# Designing a minibinder against endonuclease YncB

The target is endonuclease YncB, a thermonuclease-family protein from Rhodobacterales, possibly represented here by a single domain.

Target sequence: MPGKALRPGLSVFLLAGLLALPAAAERVIEGRVTVVRDVDTIVVAGTPVRLNGVDGPETSTRAGRDARSFMARLVGGKHVACRLNGARTYDRWVGVCYLDGQDIGAIAIANGQALDCPRYSGGRYRELETRAARARLPRSGYCR

Starting minibinder: MTEREREIRRAARELKRLQRKAKRATSKREKRRLRRKMARVYEKNGVSPRRAKLLAFVDMFGPVNKEALED

Folding the sequences together gives this model.
Amino acid sequence: MPGKALRPGLSVFLLAGLLALPAAAERVIEGRVTVVRDVDTIVVAGTPVRLNGVDGPETSTRAGRDARSFMARLVGGKHVACRLNGARTYDRWVGVCYLDGQDIGAIAIANGQALDCPRYSGGRYRELETRAARARLPRSGYCR
Amino acid sequence: MTEREREIRRAARELKRLQRKAKRATSKREKRRLRRKMARVYEKNGVSPRRAKLLAFVDMFGPVNKEALED
Repeated sequence: MPGKALRPGLSVFLLAGLLALPAAAERVIEGRVTVVRDVDTIVVAGTPVRLNGVDGPETSTRAGRDARSFMARLVGGKHVACRLNGARTYDRWVGVCYLDGQDIGAIAIANGQALDCPRYSGGRYRELETRAARARLPRSGYCR
Repeated sequence: MTEREREIRRAARELKRLQRKAKRATSKREKRRLRRKMARVYEKNGVSPRRAKLLAFVDMFGPVNKEALED
């Protein structure tokens, strides 16, 4: 009878608590890097991974080809571990990858090969951007 | 040549010295110790601690980053 006093919010909280699935488990993959497609996309243990929050220049440009070469020298043929965040884009899983405990996206940006993509990183790499890269590299529209 | 330019050249020389030593080192522990010394050279020259660590890591695999000292 008392609609306000029947605590429909309590039922909703209980159902929401029961329906609150654990956050999607962060999946870790690791293995040899067999392909470096560009500075922000590598193939690890057969899985293409898009580096989250990294805005690399296109490989149709010299800057993009140079950035790809940098990443290939850094990780090609080496053991890398990636934490995938559950998002996909085309054939790629989105994640953060590590070489010997070092975030390779952070390395690329700190070395002037890419820019932060704040829409997806939350600004995580902003302080690593170089003055030269900011002047030289285009910013992708989807990163704004 | 300015005092700033002399500082940069001195830092680059020290980074190259440490890099050669690190490439000759046979243990991971010694390589890590030398890499930390390289990071401190970058920090003394105005590079943030986070960036300095990443630059020192990369210097194990290629030429030292003189551009970072000029930035």

All structures and binding outcomes described here are computed, not measured.

## 1. F61Y

Q: Binder residue F61, in helix 3, only grazes the target's K78. What happens when it gains a hydroxyl through the mutation F61Y?

A: The mutant is predicted to bind far worse, and the starting design remains the parent. The model cannot place it reliably on the target. So slight an original contact does not explain so large a loss.

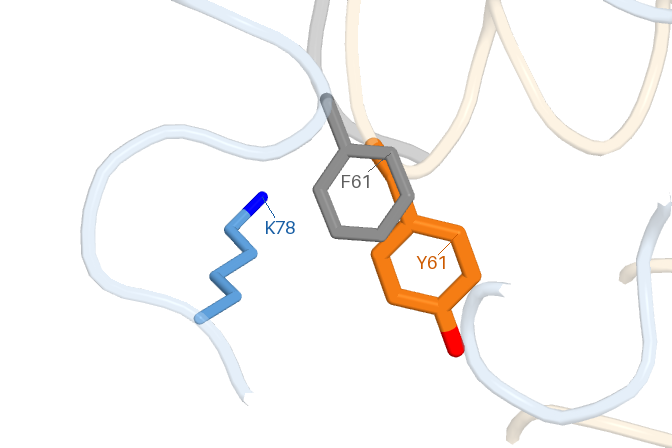
F61Y overlaid on the parent's pose near target K78, with the old side chain in gray, the new one in orange and target residues in blue. Here and below, any dashes link polar atoms that lie close in one sampled model; only those that persist from model to model count as bonds in the text.

## 2. D59N

Q: The binder's D59, in helix 3, has no lasting contact with the target. How does the neutral amide of D59N compare?

A: Predicted affinity rises, and this mutant becomes the parent. N59 makes no lasting contact either, but three appear elsewhere. Binder R51 and N65 hydrogen-bond to the backbone of target L128 and N111, respectively, and binder D71 rests against target T130. The benefit seems indirect, perhaps because removing a charge lets the end of the helix and the following loop settle differently.

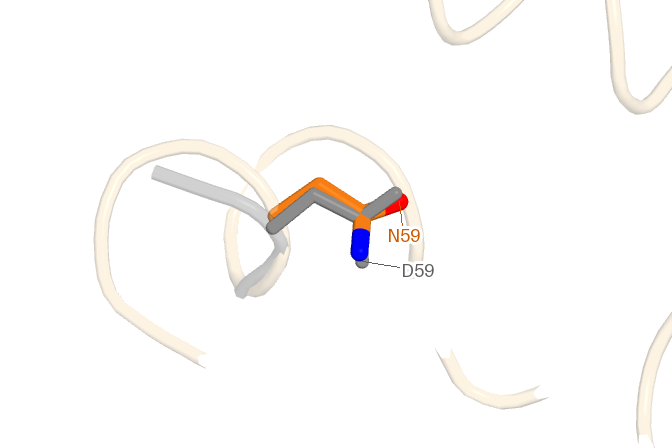
D59N, with no target residue near enough to be drawn.

## 3. F61Y

Q: With N59 in place, binder F61 has no persistent target contact. What does F61Y do in this setting?

A: It underperforms in silico and is dropped. Y61 lies against target K78 and L99 and hydrogen-bonds to D100, while binder R51 loses its bond to the backbone of target L128. The new contacts may come at the cost of the fit elsewhere along the helix.

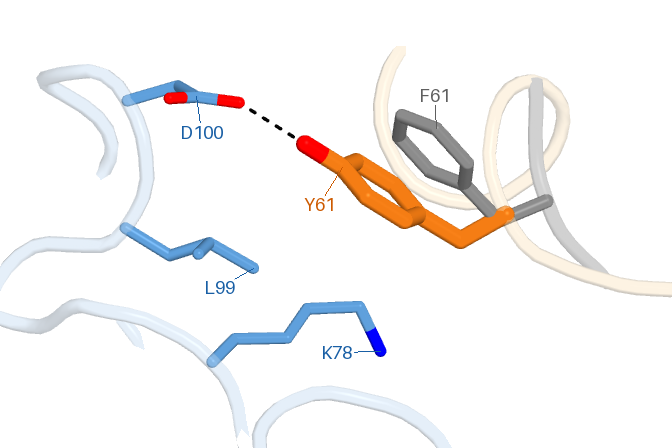
F61Y with target K78, L99 and D100.

## 4. R51I

Q: Binder R51, in helix 3, hydrogen-bonds to the backbone of target A110 and L128 and also leans on L128. What follows from R51I?

A: The mutant is far less likely to bind, by the model, and the parent stays. No dependable pose emerges. Isoleucine is short, branched and nonpolar, so it probably matches neither arginine's flexible reach nor its bonding to the backbone.

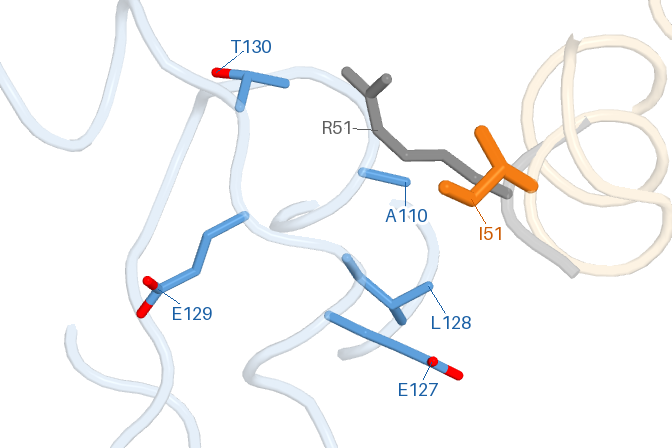
R51I beside target A110 and the stretch from E127 to T130.

## 5. L54Q

Q: The binder's L54, in helix 3, nestles among target A106, I107, A110 and L128. How does the similarly sized but polar L54Q fare?

A: Predicted affinity falls sharply, so leucine is kept. The model finds no convincing arrangement of the complex. All four target neighbors are nonpolar, and an amide buried among them would likely give up its bonds to water with little in return.

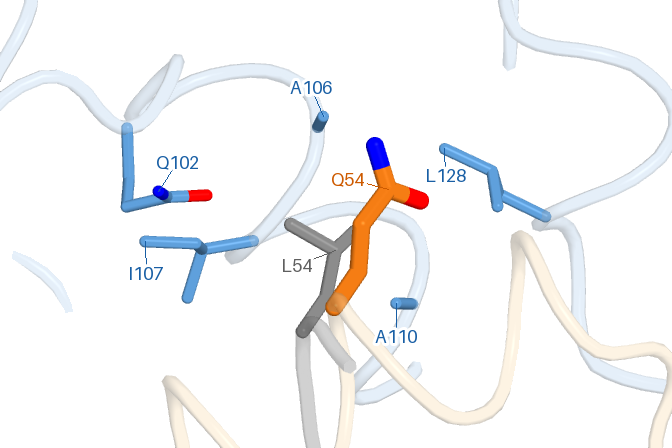
L54Q among target Q102, A106, I107, A110 and L128.

## 6. R51M

Q: Binder R51 still contacts target L128 and bonds to the backbone of both A110 and L128. What is the effect of R51M, with its long, unbranched side chain?

A: The modelled interaction gets much weaker, and the mutation is not kept. Again there is no trustworthy pose. Methionine has much of arginine's reach but lacks its hydrogen-bond donors, which suggests that this particular parent depends on those backbone bonds.

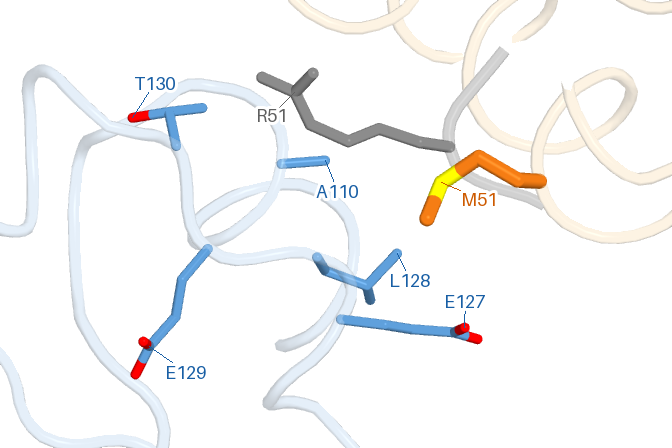
R51M near target A110, E127, L128, E129 and T130.

## 7. D71Q

Q: D71, the binder's C-terminal loop residue, lies against target T130 and R131 and hydrogen-bonds to the R131 backbone. What does the longer, uncharged D71Q do?

A: Predicted affinity is about unchanged, and the parent stands. Q71 just brushes target R131. Binder R51 gains contact with target A110, while binder R51 and N65 lose their bonds to the backbone of target L128 and N111. The aspartate's contacts appear dispensable here.

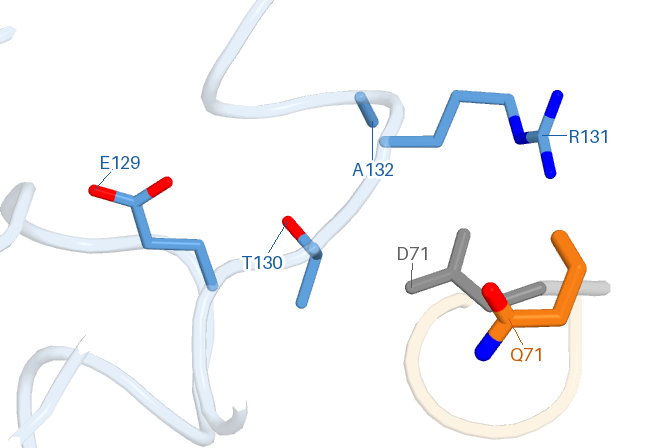
D71Q alongside target E129, T130, R131 and A132.

## 8. D71E

Q: D71E also lengthens the binder's last side chain, but keeps its charge. How does it compare with D71, which touches target T130 and R131 and bonds to the R131 backbone?

A: It outperforms the parent in silico and takes its place, so the design now carries D59N and D71E. E71 rests on target T130, and the changes at binder R51 and N65 match those seen with glutamine. A longer reach with a negative charge may suit the area around target R131, but no salt bridge appears, and the contacts do not clearly explain the gain.

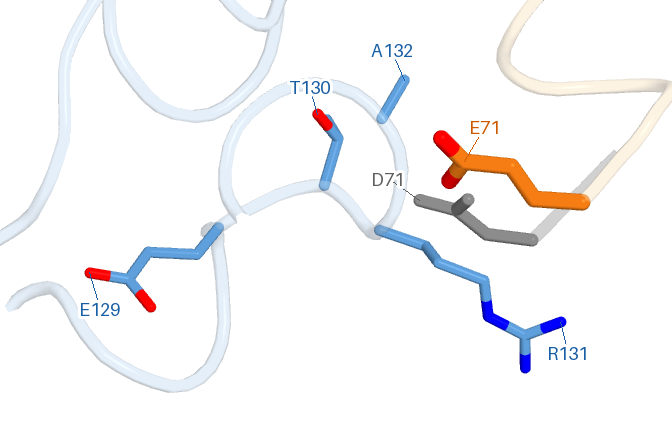
D71E alongside target E129, T130, R131 and A132.

## 9. R51H

Q: Binder R51 now touches target A110 and L128 and hydrogen-bonds to the A110 backbone. What happens when R51H puts a ring there?

A: The mutant is predicted to bind much worse and is set aside. H51 nevertheless keeps all of those contacts. Binder V58 gains contact with target N111, while binder R50 and F61 stop resting against target E127 and L74, respectively. The shorter, stiffer side chain may shift the helix, though the contacts hardly account for the size of the drop.

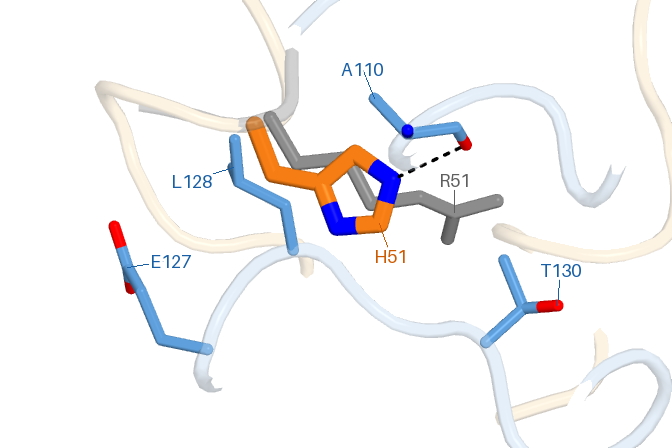
R51H with target A110, E127, L128 and T130.

## 10. F61Y

Q: In the current parent, binder F61 sits against target L74. What does F61Y do now?

A: The modelled interaction is about as strong as before, and phenylalanine stays. Y61 makes only a glancing contact with target D100. The same mutation has been very costly, costly and neutral in three different parents, so its effect seems to depend on the rest of the binder.

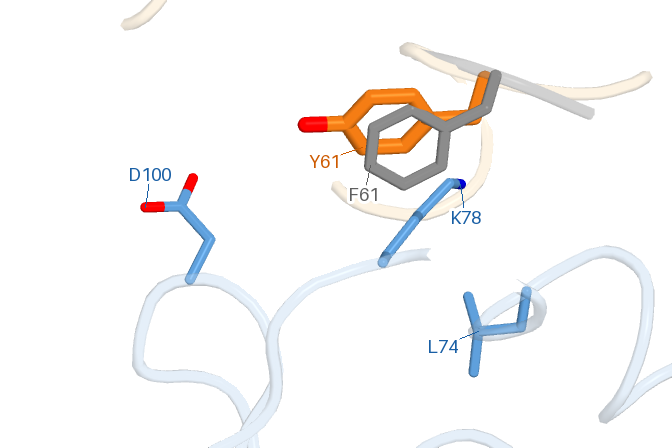
F61Y near target L74, K78 and D100.

## 11. F57W

Q: Binder F57, in helix 3, fits against target L99, D100, Q102 and I107. How does the larger aromatic of F57W fare?

A: Predicted affinity falls steeply, and the parent is retained. W57 still meets target D100, Q102 and I107 but loses L99. Binder R50 and R51 also stop resting against target E127 and A110, respectively. The double ring is probably too bulky for this site and disturbs the seating of the helix.

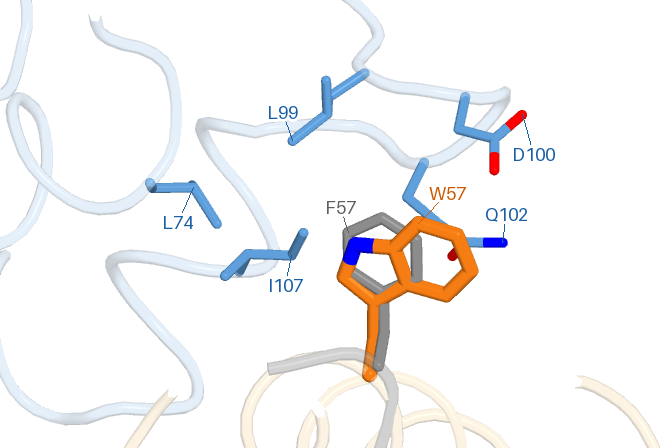
F57W among target L74, L99, D100, Q102 and I107.

## 12. N65T

Q: N65, in the binder loop after helix 3, hydrogen-bonds to target N111. What comes of N65T?

A: The mutant is less likely to bind, by the model, and is discarded. T65 holds no consistent contact with the target. Threonine is polar but shorter and branched, so it may miss N111 or favor a different loop shape.

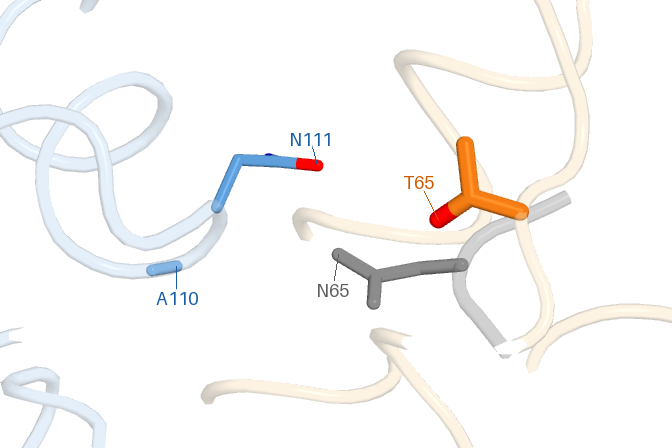
N65T near target A110 and N111.

## 13. R51M

Q: In this parent, which carries E71, binder R51 touches target A110 and L128 and bonds to the backbone of A110 alone. What is the result of R51M here?

A: Predicted affinity holds roughly steady, and arginine stays. M51 keeps both nonpolar contacts without the hydrogen bond, and binder R50 no longer rests against target E127. This parent had already given up the bond to the target's L128 backbone, which may be why it tolerates methionine. Given the isoleucine and histidine results, a long, flexible side chain seems to matter, with the need for hydrogen bonding varying by parent.

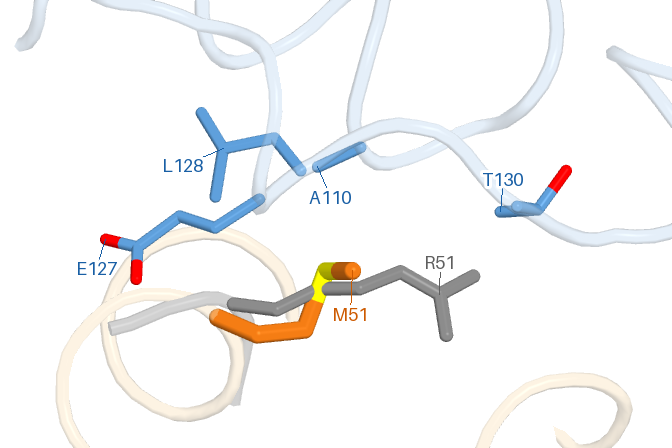
R51M with target A110, E127, L128 and T130.

## 14. N65H

Q: The amide of binder N65 hydrogen-bonds to target N111. How does N65H, which can also donate and accept such bonds, compare?

A: It underperforms badly in silico and is not carried forward. H65 keeps a hydrogen bond to target N111 and presses against it as well. The contacts do not explain the loss, although the ring could fit the binder's loop poorly.

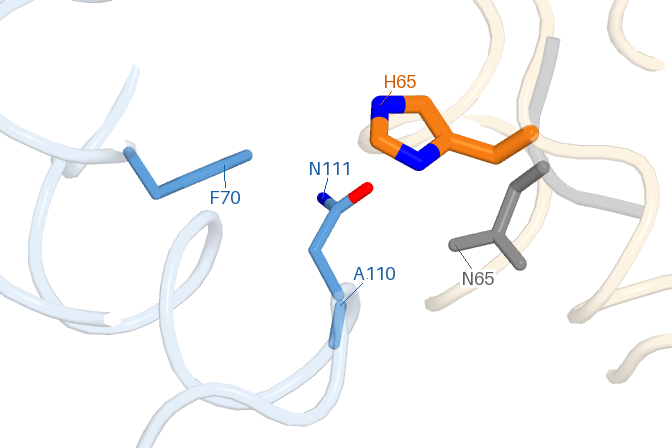
N65H near target F70, A110 and N111.

## 15. N65D

Q: N65D keeps the shape of the binder residue that bonds to target N111, but makes it an acid. What happens?

A: The modelled interaction gets far weaker, leaving the parent in place. The model settles on no credible pose. Aspartate adds a charge and removes the side chain's hydrogen-bond donor, and either could be responsible. Together, the three substitutions suggest a preference for a small, neutral amide.

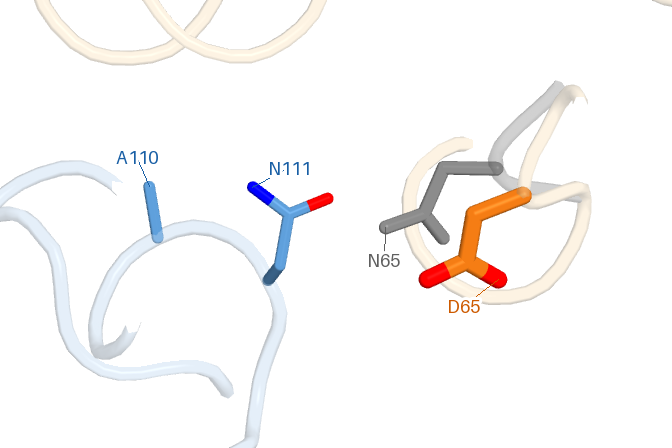
N65D near target A110 and N111.

## 16. G62L

Q: Binder G62, in the loop just past helix 3, has no side chain and no regular contact with the target. What does G62L do?

A: Predicted affinity rises greatly, and the mutant becomes the parent, adding G62L to D59N and D71E. L62 settles onto target F70, R73 and L74, and binder E71 gains a hydrogen bond to the backbone of target A132. Leucine likely covers a largely nonpolar patch that glycine could not fill. This apparently outweighs two lost contacts, binder F61 with target L74 and binder N65's bond to target N111.

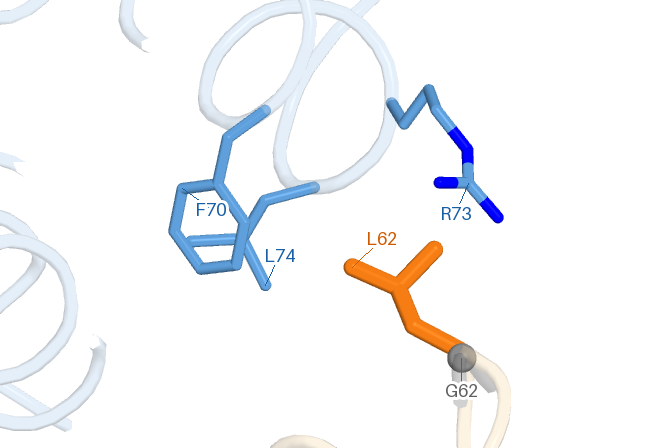
G62L with target F70, R73 and L74.

## 17. E71D

Q: Binder E71 now lies on target T130 and R131. It hydrogen-bonds to the backbone of R131 and A132, and its own backbone bonds to R131. What does reverting it with E71D do?

A: The mutant is predicted to bind about equally well, so E71 remains. D71 keeps everything except the bond to target A132, and binder V58 gains contact with target F70. With L62 present, the length of this acid seems to matter little.

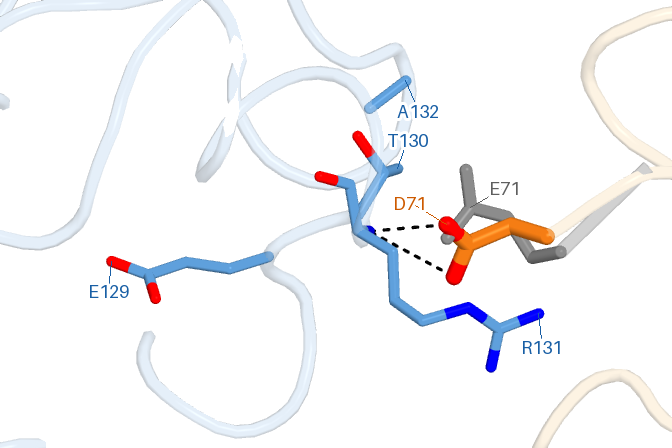
E71D alongside target E129, T130, R131 and A132.

## 18. L55T

Q: Binder L55, in helix 3, only skims target A110 and N111. How does the smaller, polar L55T fare?

A: Predicted affinity falls, and the parent is kept. T55 skims the same two residues. Binder R51 and F61 gain contact with target L128 and K78, respectively, but binder R51 and E71 lose their bonds to the backbone of target A110 and A132. Threonine favors helices less than leucine does, so it may unsettle helix 3.

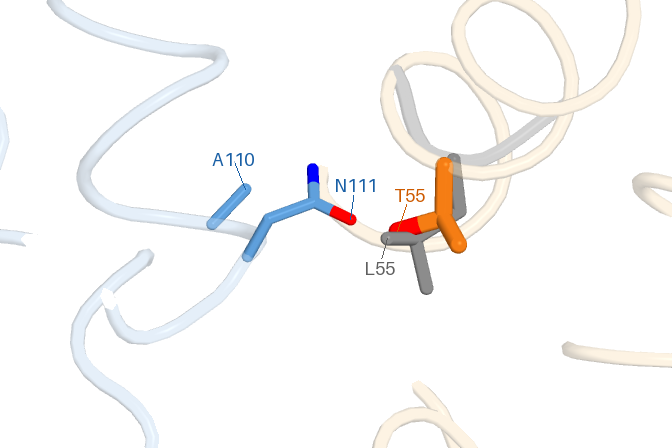
L55T near target A110 and N111.

## What the target wants from a binder

The best design is mutant 16, which carries D59N, G62L and D71E and is predicted to bind far better than the starting design, with a confidently modelled interface.

Final sequence: MTEREREIRRAARELKRLQRKAKRATSKREKRRLRRKMARVYEKNGVSPRRAKLLAFVNMFLPVNKEALEE

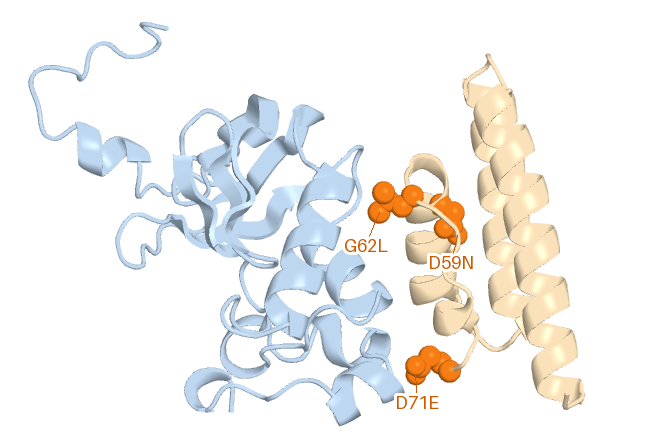
The whole final complex, with the target in pale blue, the binder in pale orange and the side chains that differ from the start as orange spheres.

The predictions favor a nonpolar core on binder helix 3. L54 sits among target A106, I107, A110 and L128, F57 fits against target L99, D100, Q102 and I107, and V58 adds contact with target I107. A leucine at binder position 62 extends this core onto target F70, R73 and L74 and gives the largest predicted gain.

Polar contacts flank the core. Binder R50, never mutated, forms a salt bridge with target E127, bonds to the R124 backbone and touches L128. Binder position 51 favors a long, flexible side chain, most reliably arginine, which bonds to the target's A110 backbone. An acid at binder position 71 suits target T130 to A132, with glutamate ahead of aspartate in only one of two settings. The model also prefers N59, L55 and N65 in the binder, although none is a main contact in the final complex.

The predictions argue against a polar residue at binder position 54, extra bulk at 57, isoleucine or histidine at 51, threonine at 55, and threonine, histidine or aspartate at 65. Tyrosine at 61 and methionine at 51 are neutral at best and very costly in some parents.